# Designing a nanobody against ribosomal protein uS15

Let's begin with a phenylalanine. It sits on a helix of our target, the bacterial small ribosomal subunit protein uS15, in a site it shares with leucines, isoleucines, arginines and lysines. Every structure we discuss is computed, and every verdict on binding is a prediction from a modelled interface, with nothing measured.

Here is the target: MNVSTPETIAAFQKNSNDTGSAPVQIALLTDRINNLTTHFKTHKSDRHSRHGLLKIIRKRQKQLKYLKRTDSEQYYHVIKQLGIRDK

And here is the starting nanobody: EVQLVESGGGTVQPGGSLRLSCEVSGTFSEIDMMGWDRQAPGKQRELVATIIGEDFIIYADSVKGRFAISRDKDKNTVYLEMNNLKPEDTAVYYCDVEVRGAETGEPLGSWGQGTQVTVSS

Predicted starting complex, target first:
Amino acid sequence: MNVSTPETIAAFQKNSNDTGSAPVQIALLTDRINNLTTHFKTHKSDRHSRHGLLKIIRKRQKQLKYLKRTDSEQYYHVIKQLGIRDK
Amino acid sequence: EVQLVESGGGTVQPGGSLRLSCEVSGTFSEIDMMGWDRQAPGKQRELVATIIGEDFIIYADSVKGRFAISRDKDKNTVYLEMNNLKPEDTAVYYCDVEVRGAETGEPLGSWGQGTQVTVSS
Repeated sequence: MNVSTPETIAAFQKNSNDTGSAPVQIALLTDRINNLTTHFKTHKSDRHSRHGLLKIIRKRQKQLKYLKRTDSEQYYHVIKQLGIRDK
Repeated sequence: EVQLVESGGGTVQPGGSLRLSCEVSGTFSEIDMMGWDRQAPGKQRELVATIIGEDFIIYADSVKGRFAISRDKDKNTVYLEMNNLKPEDTAVYYCDVEVRGAETGEPLGSWGQGTQVTVSS
């Protein structure tokens, strides 16, 4: 999934310089979560990978809370596009 | 020190249902992960389902749509509802948890002794 990082950024950018906005960060974190989840499924229970995944999930939750508070329309668009459950 | 009490295993016919539970007790400040692995005869231990953090859920592809994992935060208990069971689901199912130590914040992992699930006619 790292192969799709430039495409992920492009799908949610406001412009070509947008690498740090909440939608872009949420998309990048979701790619990392998907990659680690696949690793987690194909390798036995690895507690170091588990910690890494937990940290990334919490970071994404922080960005999602921010986006929901500041731009709820875009929040709902982003979670639908990325398959993230509404909170 | 963390103790796990597993229950709910057994033998069912194909298409049947079972509900596993695992109660976590002991001294800890937070449960960071709770879930289920399984090991079938002659196979490596594999993930079935897990809840990471508060509500991030991962299912193995082979069980998605048939199994549902949930937790009761008040009881520190994780459940696995297994529906439409198939012979390939036959395995020992292990509760697998990771908690955060009450004083140090160090991760503490523990898994149960396992409970047998057998799906046969």

Numbering runs sequentially along each chain, without an antibody scheme. At the outset, the binder's CDR2 lays I52, F56 and I58 across a patch that includes target I33, I57 and our phenylalanine, F40. CDR1 meets target R50, L54 and R58, while CDR3 reaches target R47, R50 and H51. Each candidate is built from the best design so far, the incumbent, and compared with it.

1. We start with E106D in CDR3, and predicted binding is about unchanged. Neither acid holds a steady contact with the target. Binder D55 picks up a salt bridge to target R85, without evident benefit.

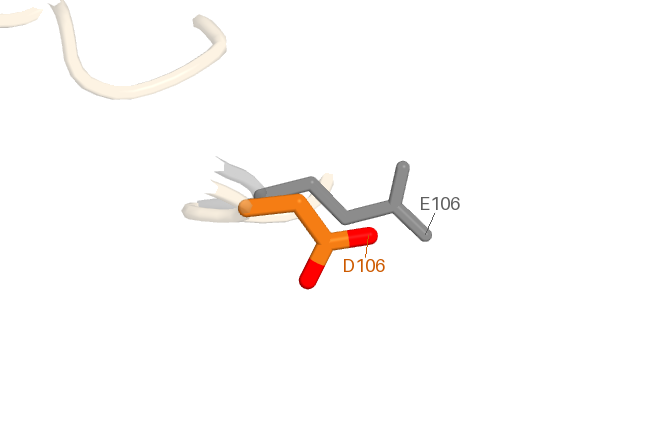
E106D, with the old binder laid onto the new pose: the old side chain is gray, the new one orange, and target residues, otherwise blue, are too distant to draw. Throughout, dashed lines are the polar contacts of just the one model drawn; only those that persist from model to model count as bonds in the text.

2. The candidate pairing F56I in CDR2 with D96S in CDR3 is predicted to perform worse than the incumbent. Binder F56 had rested against target I33 and I57, and D96 had formed salt bridges with target R47 and R50. No reliable pose emerges, and we cannot divide the blame between the mutations.

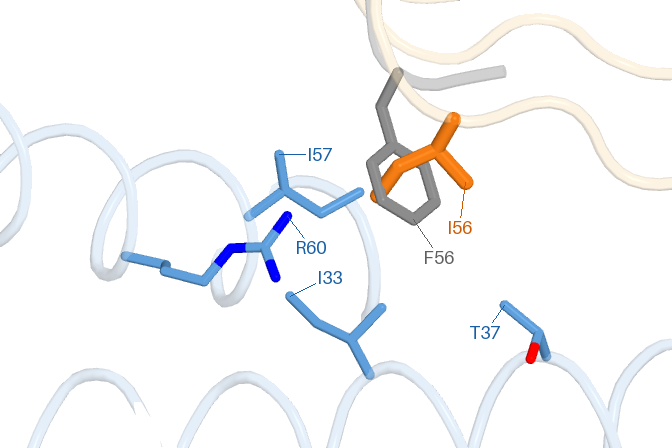
F56I, with target I33, T37, I57 and R60.

3. According to the model, M33N in CDR1 together with F56N probably impairs recognition. In the incumbent, M33 lies against target R50; the candidate cannot be placed with confidence. Both candidates lacking F56 fall back, which suggests that its ring suits the target's isoleucines, though neither tests that alone.

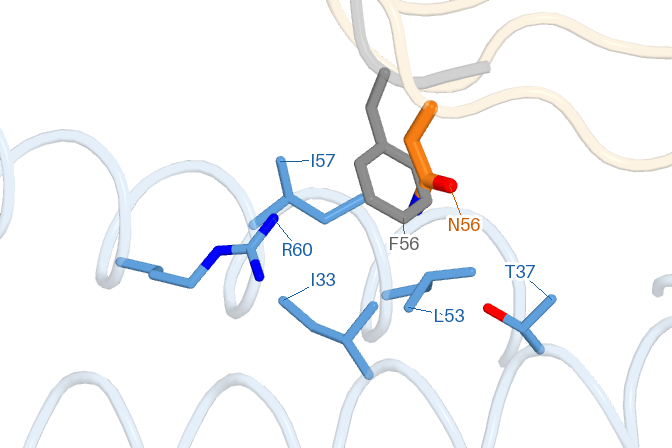
F56N, with target I33, T37, L53, I57 and R60.

4. The sequence containing G109T in CDR3 is expected to bind about as tightly as the incumbent. The glycine only grazes target R47, and threonine finds no lasting partner, so little is lost or gained.

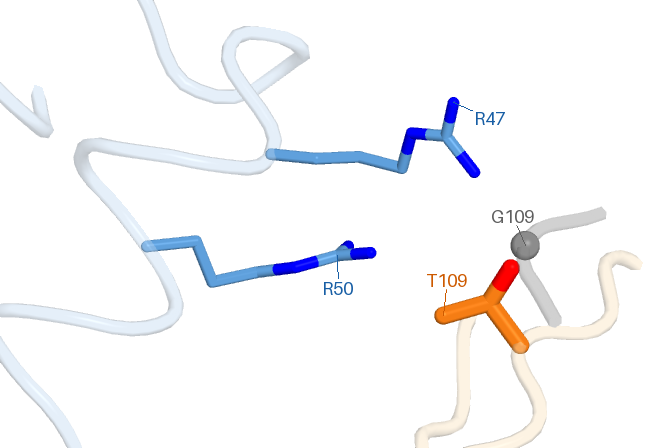
G109T, with target R47 and R50.

5. For E106R, the affinity prediction comes back flat. The charge reverses, but arginine, like glutamate, makes no stable contact. This position appears to lie outside the interface.

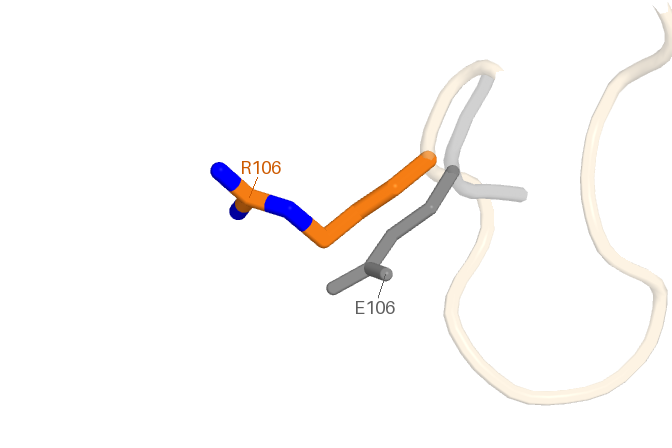
E106R, with no target residue near enough to draw.

6. After L108R and G109S in CDR3, computed binding stays about the same. Position 108 engages nothing steadily either way. S109 now leans on target R47 and hydrogen-bonds to it, so an added contact need not mean a better design.

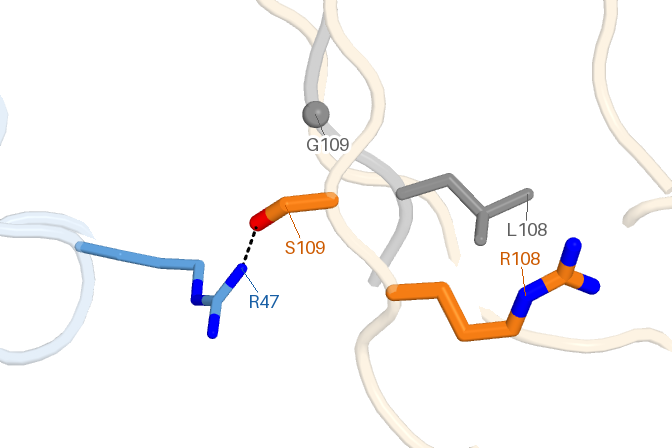
G109S and L108R, with target R47.

7. The D96W candidate is predicted to perform on par with the incumbent. Salt bridges to target R47 and R50 give way to tryptophan packing against R50. Aromatic rings often lie well against arginine, so perhaps this compensates, or perhaps the bridges contribute little.

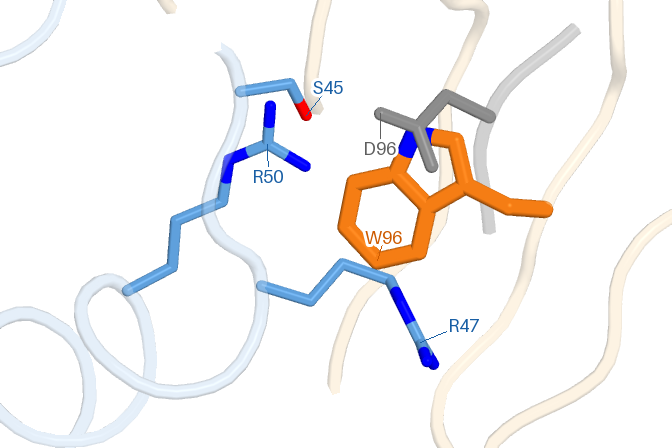
D96W, with target S45, R47 and R50.

8. In the model, I58Y in CDR2 with V97Y in CDR3 probably weakens recognition. Binder I58 had nestled among target T37, F40 and K41, while V97 just brushed target R47. Tyrosine may be too bulky at either position, but without a dependable pose we cannot tell.

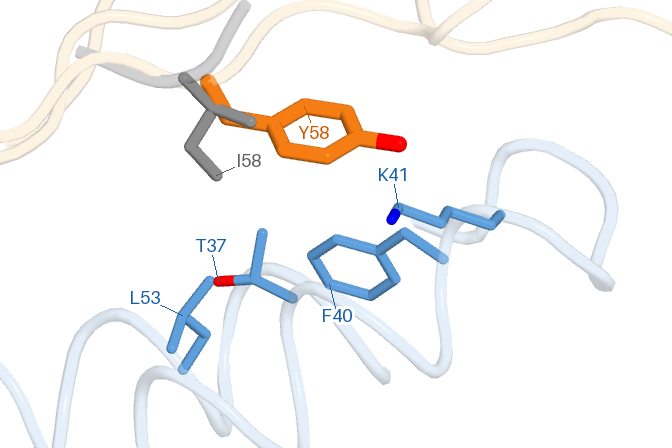
I58Y, with target T37, F40, K41 and L53.

9. With M33L, the nanobody is expected to hold on about as tightly. Leucine lies against target R50 as methionine does, so either hydrophobic chain seems to serve. The bridge from binder D55 to target R85 reappears, and the starting design remains our incumbent.

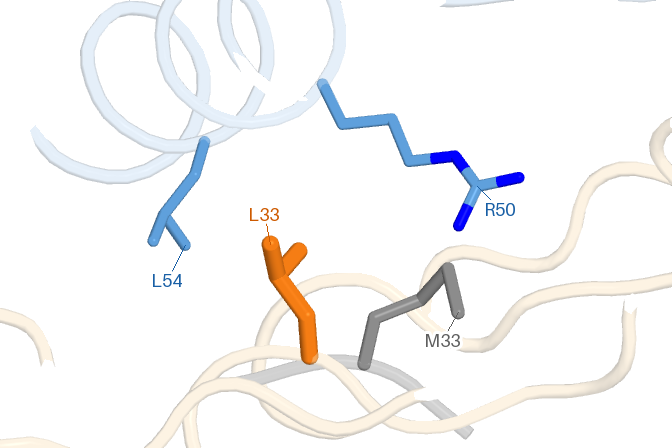
M33L, with target R50 and L54.

10. For D32T in CDR1 plus I57Q in CDR2, predicted affinity goes up, and both mutations carry forward. T32 keeps the packing against target L54 but gives up aspartate's salt bridge to target R58. Binder Q57 skims target R85, where isoleucine had no steady contact. Elsewhere, binder M33 reaches target F40, and framework D37 gains packing and a salt bridge with target K44. Binder I52 leaves target L53, and binder D96 loses its bridges to target R47 and R50. The gain may come from this broader resettling, and neither mutation can claim it alone.

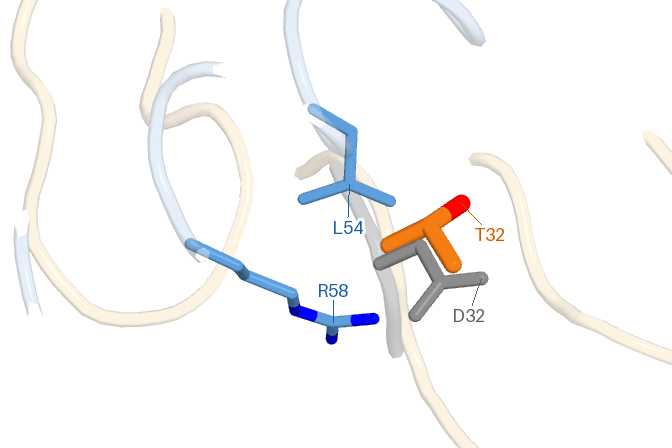
D32T, with target L54 and R58.

11. After I58R, predicted binding is sharply reduced. Isoleucine had fitted against target T37, F40 and K41; with arginine, no trustworthy pose remains. A long, positive side chain plausibly spoils that compact hydrophobic fit and repels the lysine too.

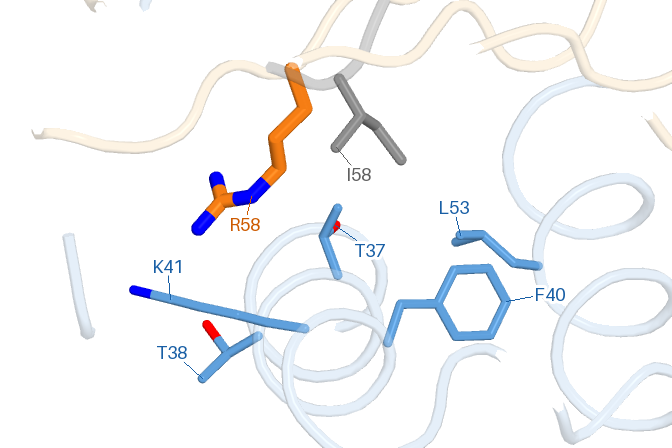
I58R, with target T37, T38, F40, K41 and L53.

12. The G109E candidate is predicted to outperform the incumbent, and takes its place. Glycine has no stable contact in this background, whereas glutamate forms a salt bridge with target R50. Binder D55 also gains a backbone hydrogen bond to target R85, and binder E98 gains packing against target H51. Threonine and serine brought no benefit here, albeit in the earlier background, so the negative charge is the likely advantage.

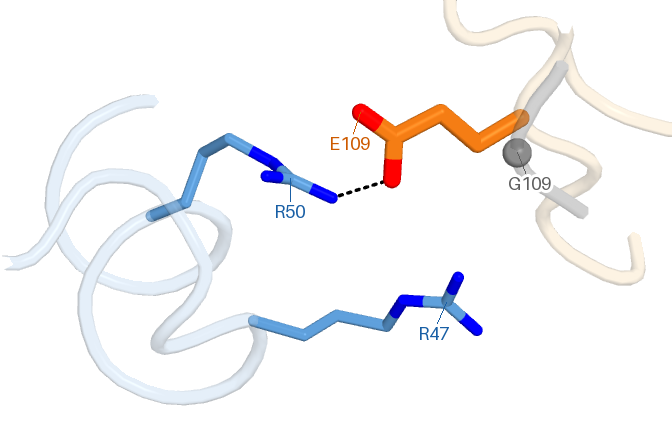
G109E, with target R47 and R50.

13. The model says that D55N in CDR2 with R100Y in CDR3 probably impairs recognition. N55 retains the backbone hydrogen bond to target R85 and the packing against target K87, but loses the salt bridge to that lysine. Position 100 merely trades a faint touch on target H51 for one on target L54. The lost bridge is the likelier cause, though it is not isolated.

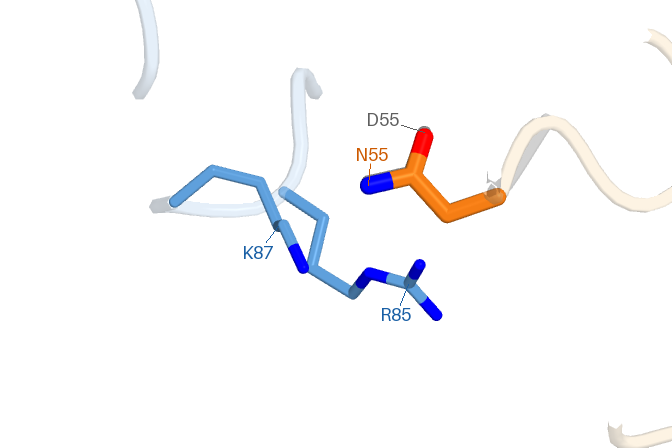
D55N, with target R85 and K87.

14. The sequence carrying P107S in CDR3 is expected to bind with much the same strength, so the incumbent stays. Proline's packing against target H51 is exchanged for a backbone hydrogen bond to target R47. Binder E98 also loses packing against that histidine, and binder R100 approaches the like-charged target R58. These changes may roughly cancel.

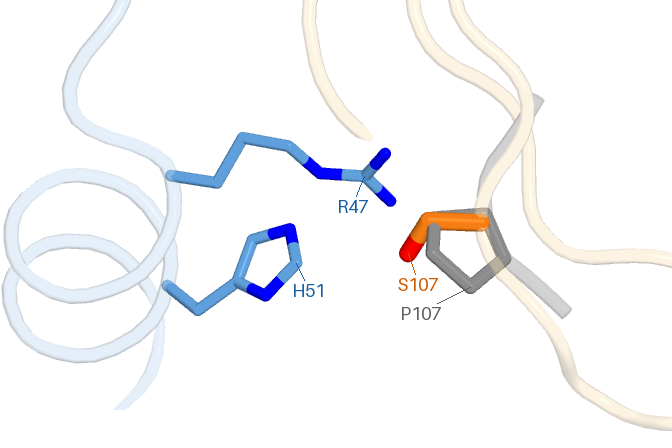
P107S, with target R47 and H51.

15. For I52N in CDR2 with E98S in CDR3, predicted affinity drops steeply. In the incumbent, I52 touches target F40, L54 and I57, while E98 bridges to target R47 and R50 and both packs against and hydrogen-bonds to target H51. The candidate has no convincing pose. It removes a hydrophobic side chain and a well-placed charge at once, and either could be costly.

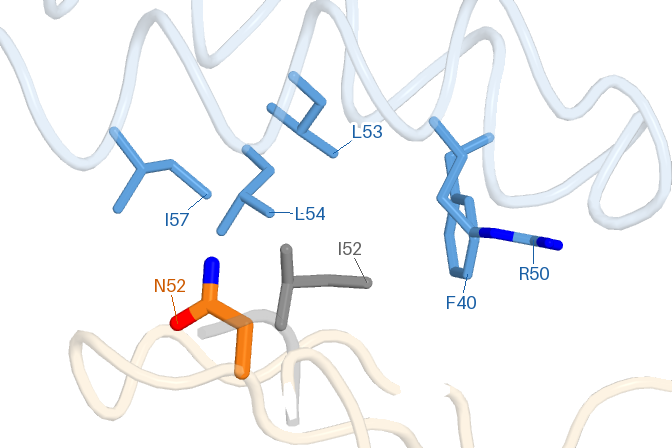
I52N, with the variant laid onto the earlier design's pose beside target F40, R50, L53, L54 and I57.

16. After T32N, modelled binding is reduced. Asparagine still lies against target L54 and even adds a hydrogen bond to target R58, so the contacts do not explain the result. Possibly threonine's branched shape and methyl group suit the leucine better.

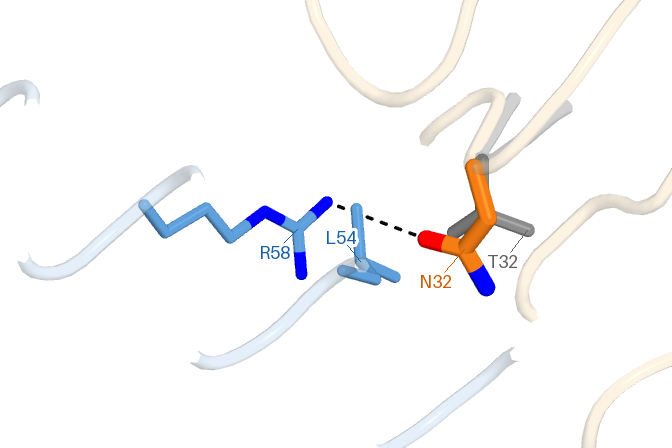
T32N, with target L54 and R58.

17. The E98K candidate is predicted to perform far worse than the incumbent. The salt bridges to target R47 and R50 disappear, along with glutamate's contacts to target H51, and lysine puts a positive charge beside target R47. Binder P107 slips off the histidine as well. Attraction has apparently turned into repulsion.

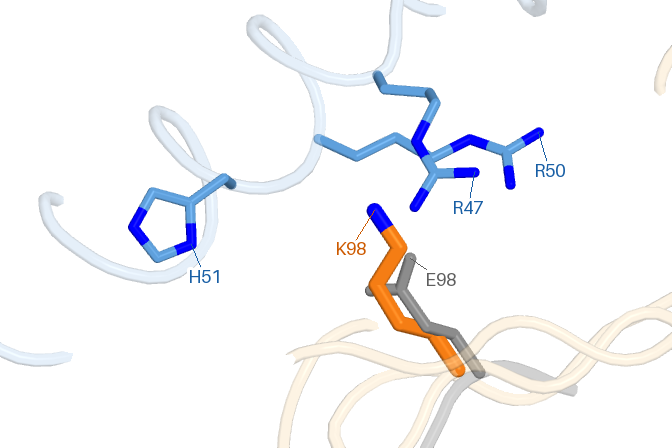
E98K, with target R47, R50 and H51.

Our best design is therefore candidate 12, which carries D32T, I57Q and G109E. It is predicted to bind far better than the start, and its interface is modelled with confidence.

Here is its sequence: EVQLVESGGGTVQPGGSLRLSCEVSGTFSEITMMGWDRQAPGKQRELVATIIGEDFQIYADSVKGRFAISRDKDKNTVYLEMNNLKPEDTAVYYCDVEVRGAETGEPLESWGQGTQVTVSS

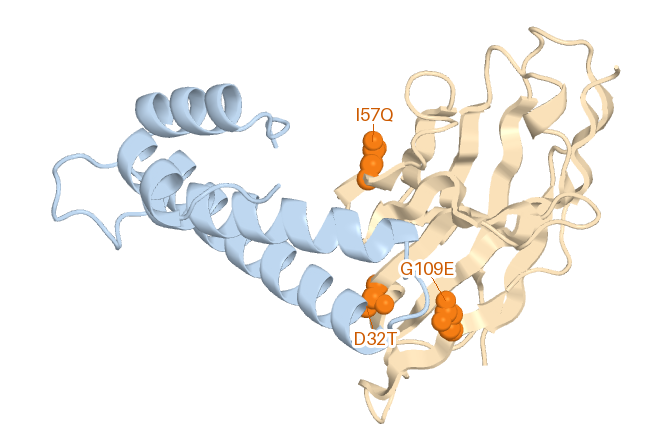
The final complex, with the target pale blue, the binder pale orange and the side chains that differ from the start as orange spheres.

So what does this target want? The predictions favor a hydrophobic center with acids around it. Binder I52, F56 and I58 cover the patch formed by target I33, F40, L54 and I57, although only position 58 is tested alone. Binder E98 and E109 answer the target's R47 and R50 pair, and single mutations support an acid at each. Binder D55 probably helps by pairing with target K87. Further salt bridges join binder E30 to target R58, binder D61 to target K41, and binder D37 and D96 to target K44.

Against target L54, the predictions prefer threonine to asparagine at binder position 32, and they tolerate M33L, D96W, P107S and either charge at 106. They argue against polar replacements in the hydrophobic center, against stripping the acids at 55 and 98, and most clearly against a positive charge at binder position 58 or 98.